Mutating a minibinder against a Gordonia TetR family protein

The target, a putative TetR family transcriptional regulator from Gordonia: MIHVERKKQDRAAQTRDTILEAAAKVLFEEGYSAATTLHIQQVAGVSRGRLLHHFPSREVLLTAAVHHLADVRIAELTAGVAIPDDLRERIRFAVAAMWEITGQSCFWATMELWMGARTANPELREALSDVERRMLGVLRARADELFGPQVTAAPDYLRTREVMITSMRGARLAYTFHPRDPETEPALANWEAMFEAILPLVGSRMEAAE

The starting binder, 70 residues long: MIEELMKDFAKRAMAVGGLSRHSIRRAMILFAERLLKRAGVSPDERERLLDEYEPMFSRIIDEYEEEEAQ

Backbone model:
């Protein structure tokens, strides 16, 4: 009896999760306009009745998919890392880590959904805006953790962090028009230099061994 | 070694609060795949290992949820 009830609950949760993963796959690979309930149903391999039981409308489905993608992204951002002790090495490491984060596949799915919905569906657009604000908050907290107290204490740090995050996202978006190997991104050196430049005495006094 | 890394990951993700079990499990898969890729594991072998690890990921989440309920 208890075993049967657990299997039934597990199957229902697996069905819902399968539909959500299909929605995320369609959004990432095919875009917002392709993300119809019929197409997602077909990709998930479920009946229309099963899909509507969990998600009564396209809007409910896509909103749930956006929240799922955001939750996955937030969990990924919690990963522990070994951070270098040397200040210059730490800056290079933090910039590289933030650059890697902007290239992860869940980022593209949320951006594609937003670009498709921003003018056509006010309720979905509002849900996307709320998710984006939450994701940006977590991204900022991760940057602060990676850069550490010496860098984050600099008076211009917050402004510099925002320029980095915005320009990294812009560079990733530009790859859709001008593909480039992310590991060779020339802006990496520019981002590193920006954070070195806001540190008091980074180049002259600290190296001069006061 | 990978099990301890996944336990730490799951604990950190669950500490955020409000994340679904499915979303955490999905993030664990992505994190493990990245670890295997960095270690030089081939794509076919990564797929096989991730399938093998999936019951462990679910168990880790179950154990943490049971500890919090107590």
């Amino acid at each position: 009896m208890i075993h049967v009830e657990r299997k039934k609950q597990d199957r229902a949760a697996q069905t819902r999760d399968t539909i959500l993963e299909a929605a995320a796959k369609v959004l990432f690979e095919e875009g917002y306009s392709a993300a119809t309930t019929l197409h997602i149903q077909q990709v998930a391999g479920v009946s229309r009745g099963r899909l509507l039981h969990h998600f009564p409308s396209r809007e409910v489905l896509l909103t749930a998919a956006v929240h799922h993608l955001a939750d996955v992204r937030i969990a990924e951002l919690t990963a522990g890392v070994a951070i270098p002790d040397d200040l210059r090495e730490r800056i290079r490491f933090a910039v590289a880590a933030m650059w890697e984060i902007t290239g992860q596949s869940c980022f593209w799915a949320t951006m594609e959904l937003w670009m498709g919905a921003r003018t056509a569906n006010p309720e979905l657009r509002e849900a996307l805006s709320d998710v984006e604000r939450r994701m940006l908050g977590v991204l900022r907290a991760r940057a602060d953790e990676l850069f550490g107290p010496q860098v984050t204490a600099a008076p211009d740090y917050l402004r510099t962090r925002e320029v980095m995050i915005t320009s990294m996202r812009g560079a990733r978006l530009a790859y859709t028009f001008h593909p480039r190997d992310p590991e060779t991104e020339p802006a990496l050196a520019n981002w590193e230099a920006m954070f070195e430049a806001i540190l008091p005495l980074v180049g002259s006094r600290m190296e001069a061994a006061e | 070694m990978i099990e301890e890394l996944m336990k730490d990951f799951a604990k950190r993700a669950m500490a955020v609060g409000g994340l679904s079990r499915h979303s955490i499990r999905r993030a664990m898969i992505l994190f493990a795949e990245r670890l295997l890729k960095r270690a030089g594991v081939s794509p076919d072998e990564r797929e096989r290992l991730l399938d093998e690890y999936e019951p462990m990921f679910s168990r880790i989440i179950d154990e943490y949820e049971e500890e919090e309920a107590q």

The site is mostly helical. Target I74, A75, T78 and A79 form a largely nonpolar patch, with acidic D71 and E76 alongside, and the surface continues past V72 and H68 to D17 and E21. The binder covers it with helix 1, helix 2 and the loop between them.

Every structure and outcome here is computed, and none is measured. Each mutant carries mutations in the binder and is compared with the running best from which it is made, initially the starting design.

What happens with S23G and A27G in helix 2? S23 hydrogen-bonds to target H68 and touches D71, while A27 rests against target V72 and A75.

Prediction: The modelled interaction gets much weaker, and no reliable complex emerges. Two nearby glycines may loosen the helix while removing side-chain contacts, though their effects cannot be separated.

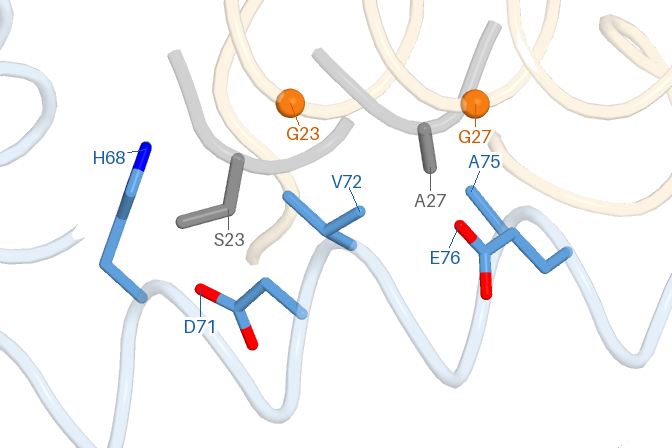
S23G and A27G near target H68, D71, V72 and A75, with old side chains gray, new ones orange and target residues blue. Here and below, any dashes link polar atoms that lie close in one sampled model; a bond that most other predictions lack is treated as absent in the text.

What if S23G is paired with F31Y? S23 contacts target H68 and D71, and F31, farther along helix 2, lies against target A79.

Prediction: This is a large predicted loss, with no clear placement on the target. Removing the serine's hydrogen bond could be costly in this particular sequence, but the contacts alone do not explain the result.

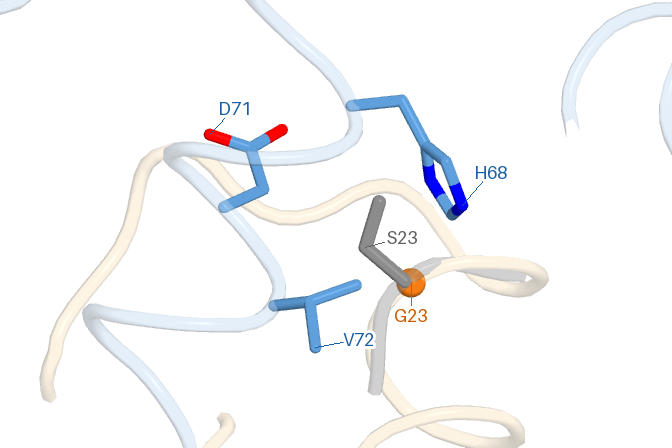
S23G overlaid on the earlier design's pose, beside target H68, D71 and V72.

How do L19F and L30P fare? L19 reaches from the loop to target D71, I74 and A75, and L30 in helix 2 meets target E76.

Prediction: The pair is predicted to impair binding severely, leaving the binder's position uncertain. Proline lacks the backbone NH that a helix needs, making it a plausible cause, but phenylalanine may also fit poorly.

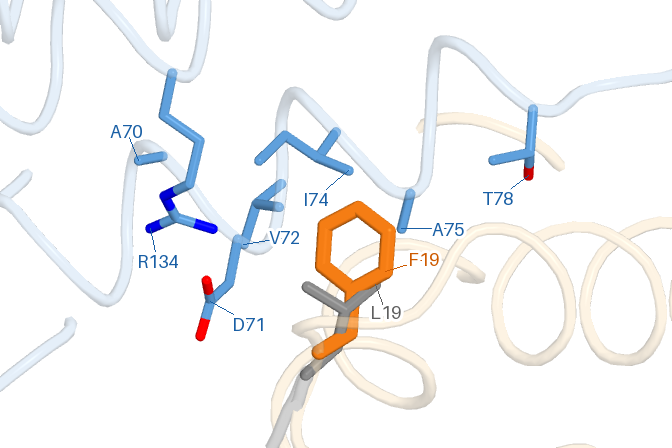
L19F superimposed on the earlier design's pose, near target D71, I74 and A75.

What about V16Y with L19V? V16 in helix 1 only grazes target I74 and T78, while L19 sits against target D71, I74 and A75.

Prediction: The predicted effect is strongly negative, and the binder finds no convincing orientation. Tyrosine may crowd the patch, and the shorter valine may not reach the surface that leucine covers.

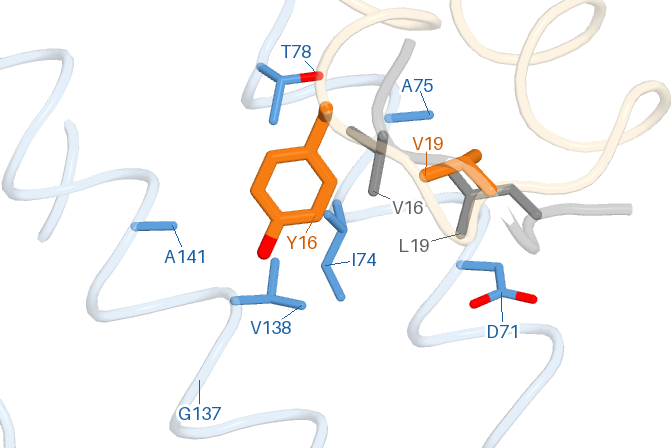
V16Y and L19V with target D71, I74, A75 and T78.

What do A13M and L30E do? A13 in helix 1 touches target A75, and L30 leans on target E76.

Prediction: The modelled interaction becomes far weaker, with no well-defined binding mode. An alanine facing another alanine probably leaves little room for methionine, and the new glutamate may repel E76.

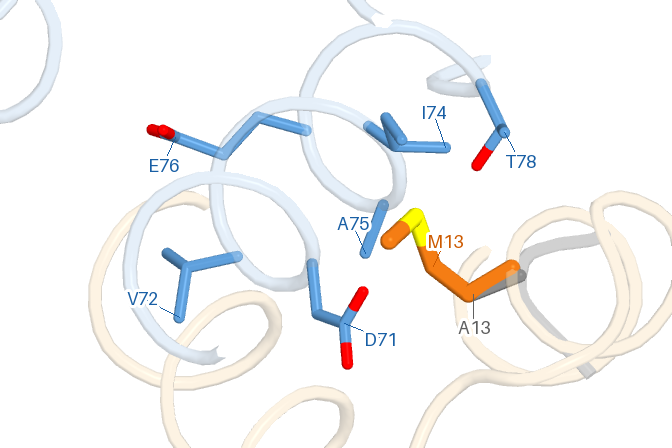
A13M placed on the earlier design's pose, near target I74, A75 and E76.

How does the binder respond to V16Q and L19Y? V16 brushes target I74 and T78, and L19 covers target D71, I74 and A75.

Prediction: A large predicted loss follows, without a dependable bound structure. Phenylalanine, valine and tyrosine all fare badly at position 19, suggesting that leucine's shape suits this spot, although each comes with another mutation.

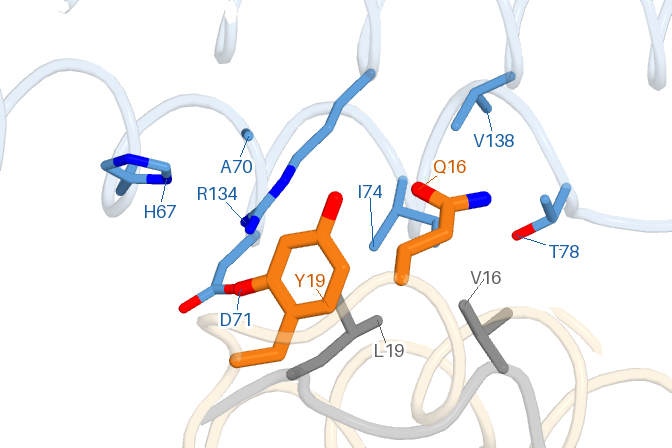
L19Y and V16Q beside target D71, I74, T78 and R134.

What comes of R12S with S23V? R12 in helix 1 lies along target T78, and S23 supplies the hydrogen bond to target H68.

Prediction: These mutations are predicted to impair binding greatly, and the complex is poorly defined. Serine probably cannot match the arginine's reach, while valine puts a branched side chain into what may be a tight space.

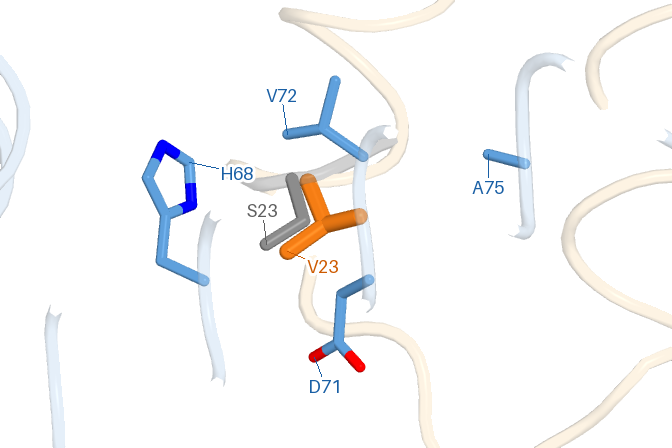
S23V overlaid on the earlier design's pose, with target H68, D71 and V72.

What is the effect of F9Y and L30K? F9 in helix 1 spans target A75, E76 and A79, and L30 also touches E76.

Prediction: The predicted effect is sharply negative, with no trustworthy placement. Lysine could in principle pair with E76, so charge offers no obvious explanation. Burying the tyrosine's hydroxyl is one possible cost.

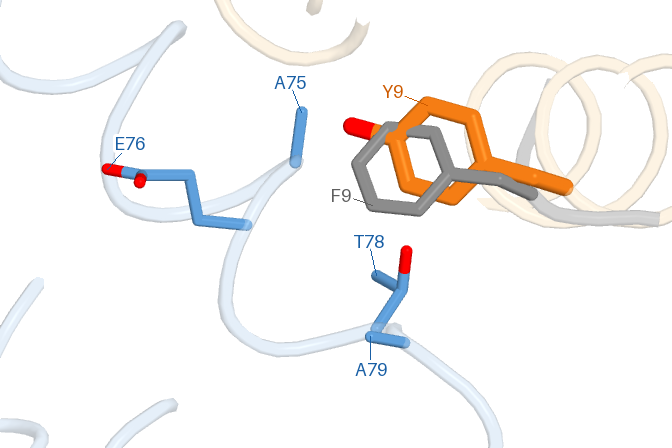
F9Y set on the earlier design's pose, beside target A75, E76 and A79.

What happens when H22L accompanies F31Y? H22 in helix 2 touches target D17, E21 and H68 and hydrogen-bonds to E21. F31 contacts target A79.

Prediction: The modelled interaction gets stronger, and this mutant becomes the running best. L22 gives up the hydrogen bond but keeps those neighbors and adds target L20, while Y31 stays against A79. The new leucine-to-leucine contact plausibly helps by burying nonpolar surface, but neither mutation is tested alone.

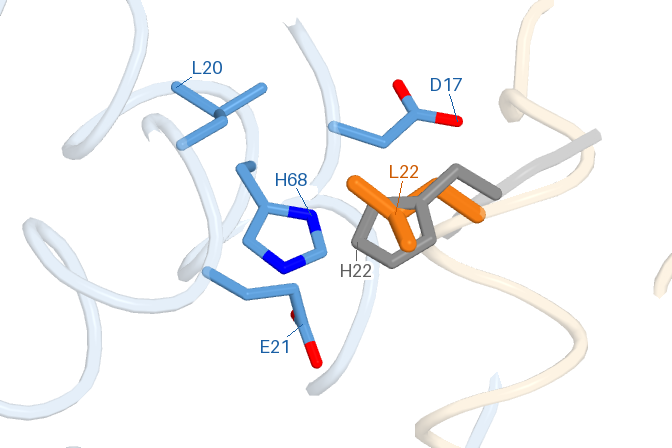
H22L among target D17, L20, E21 and H68.

How do F9T and Y31V affect this design? Both aromatic rings meet target A79, and F9 also covers target A75 and E76.

Prediction: The result is a large predicted loss. V31 still reaches A79, but T9 only skims target A75, T78 and A79. Binder R12 gains contact with A79 and a salt bridge to target E145, and binder V16 settles against target I74. These additions apparently cannot make up for the lost aromatic surface.

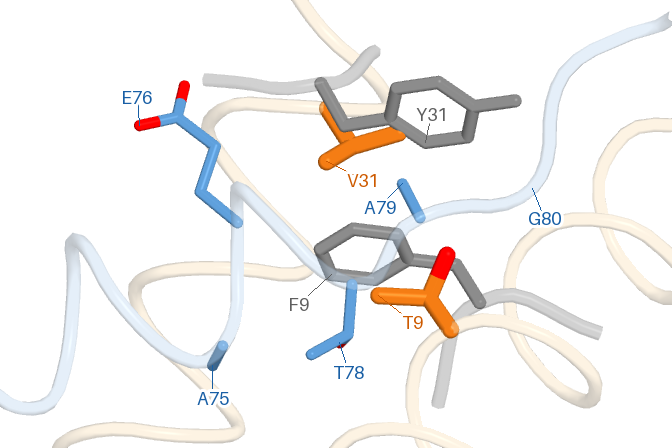
F9T and Y31V near target A75, E76, T78 and A79.

What about F9W with R26H? F9 lies over target A75, E76 and A79, while R26 in helix 2 forms a salt bridge with target E21 and touches V72.

Prediction: The modelled interaction is much weaker, and how the proteins meet is unclear. Tryptophan may be too bulky, and the shorter, mostly neutral histidine is unlikely to preserve the salt bridge.

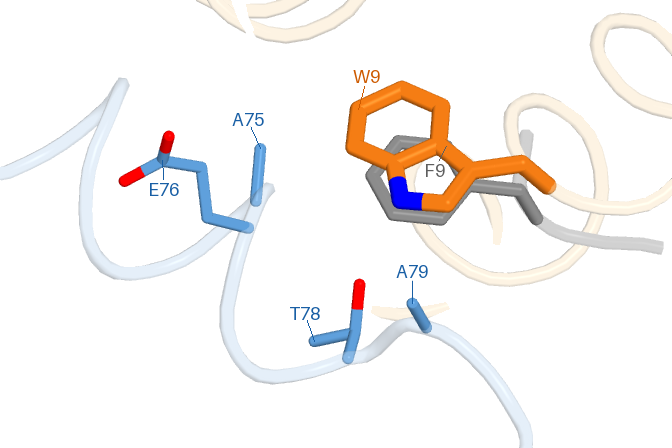
F9W with target A75, E76, T78 and A79.

What follows from S23G and L30N? In the running best, S23 hydrogen-bonds to target H68 and touches D71 and V72, and L30 rests on target E76.

Prediction: The pair is predicted to improve binding, and both mutations join the running best. G23 makes only light contact, while N30 hydrogen-bonds to E76. Binder R12 gains a hydrogen bond to the backbone of target T78 and a salt bridge to E145, and the backbone of binder S20 hydrogen-bonds to target D71. Asparagine probably suits the acidic E76, and glycine may let the binder settle differently. Since S23G also appears in earlier predicted losses, the accompanying mutations seem to matter.

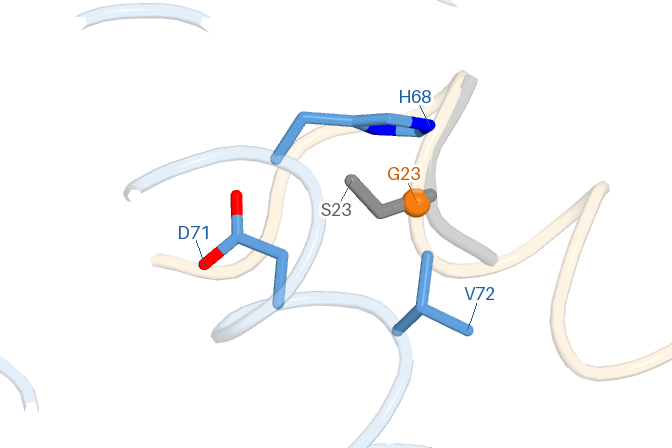
S23G beside target H68, D71 and V72.

How do L22S and R34E fare? L22 contacts target D17, L20, E21 and H68, and R34 in helix 2 now forms a salt bridge with target E76.

Prediction: The predicted effect is heavily negative, with no secure position on the target. Serine likely forfeits nonpolar contact, and glutamate would probably turn attraction to E76 into repulsion.

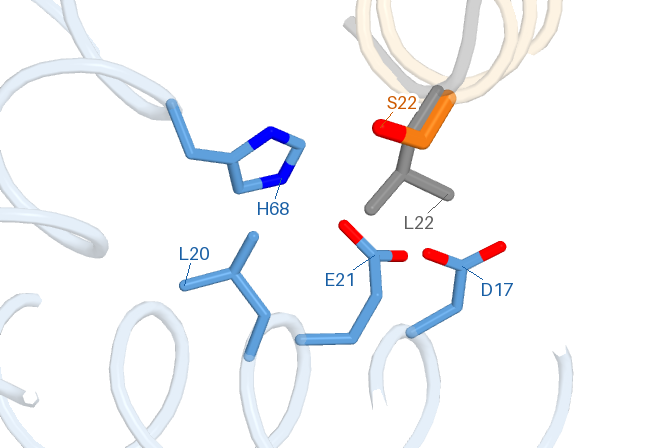
L22S superimposed on the earlier design's pose, near target D17, L20, E21 and H68.

What do N30L and R34K bring? Both existing residues engage target E76, N30 through a hydrogen bond and R34 through a salt bridge.

Prediction: They bring a large predicted loss and an unreliable complex. Leucine cannot make the asparagine's hydrogen bond, and lysine, though still positive, may lack the arginine's reach and geometry.

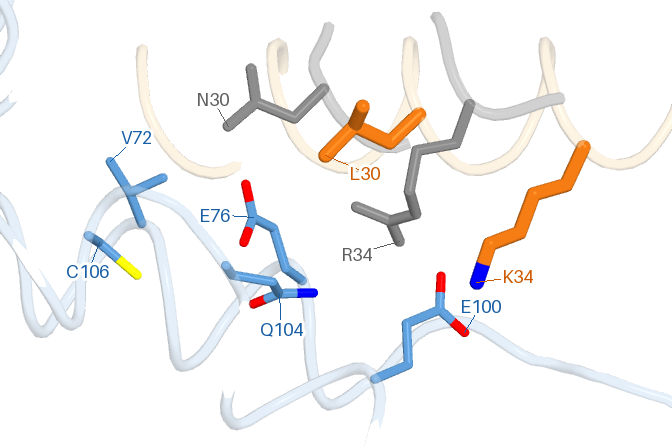
N30L and R34K with target V72, E76 and E100.

What happens with G23W and N30H? G23 lightly brushes target H68, D71 and V72, and N30 hydrogen-bonds to target E76.

Prediction: The modelled interaction gets far weaker, and no bound arrangement is convincing. Tryptophan probably collides with the target helix, and histidine may not reproduce the bond to E76.

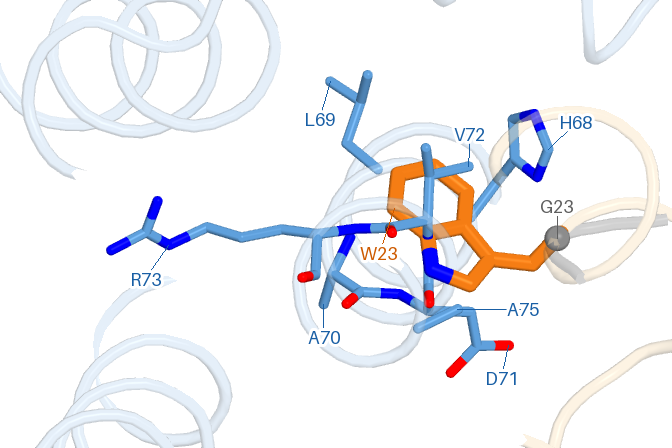
G23W overlaid on the earlier design's pose, beside target H68, D71 and V72.

The best design overall carries H22L, S23G, L30N and F31Y, a large predicted gain over the start with a confidently modelled interface: MIEELMKDFAKRAMAVGGLSRLGIRRAMINYAERLLKRAGVSPDERERLLDEYEPMFSRIIDEYEEEEAQ

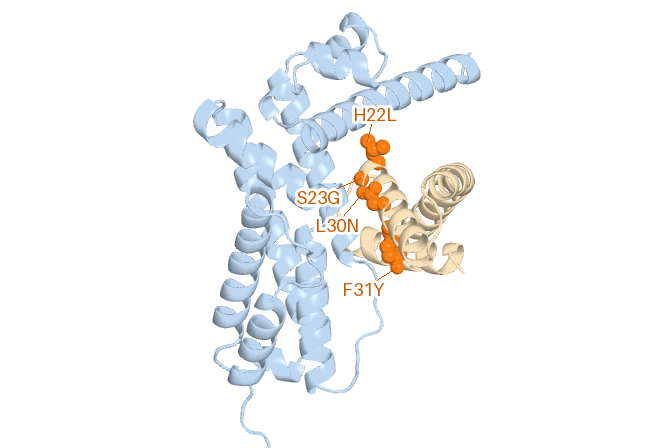
The final complex, with the target pale blue, the binder pale orange and side chains that differ from the start as orange spheres.

What does this target want from a binder? The predictions favor a closely fitted nonpolar center around target A75 and A79, with binder phenylalanine at 9, leucine at 19, small alanines at 13 and 27, and an aromatic ring at 31. They also favor leucine at 22, against target L20, and a very small residue at 23. Around this center they favor partners for the target's acids: binder R26 for E21, S20 for D71, N30 and R34 for E76, and R12 for E145, despite the like charge of target R142 nearby.

Because the mutations come in pairs, each preference is an inference. With that caution, the predictions argue against bulk at 13 or 23, replacing F9 or L19, proline or paired glycines in helix 2, and acidic side chains facing target E76.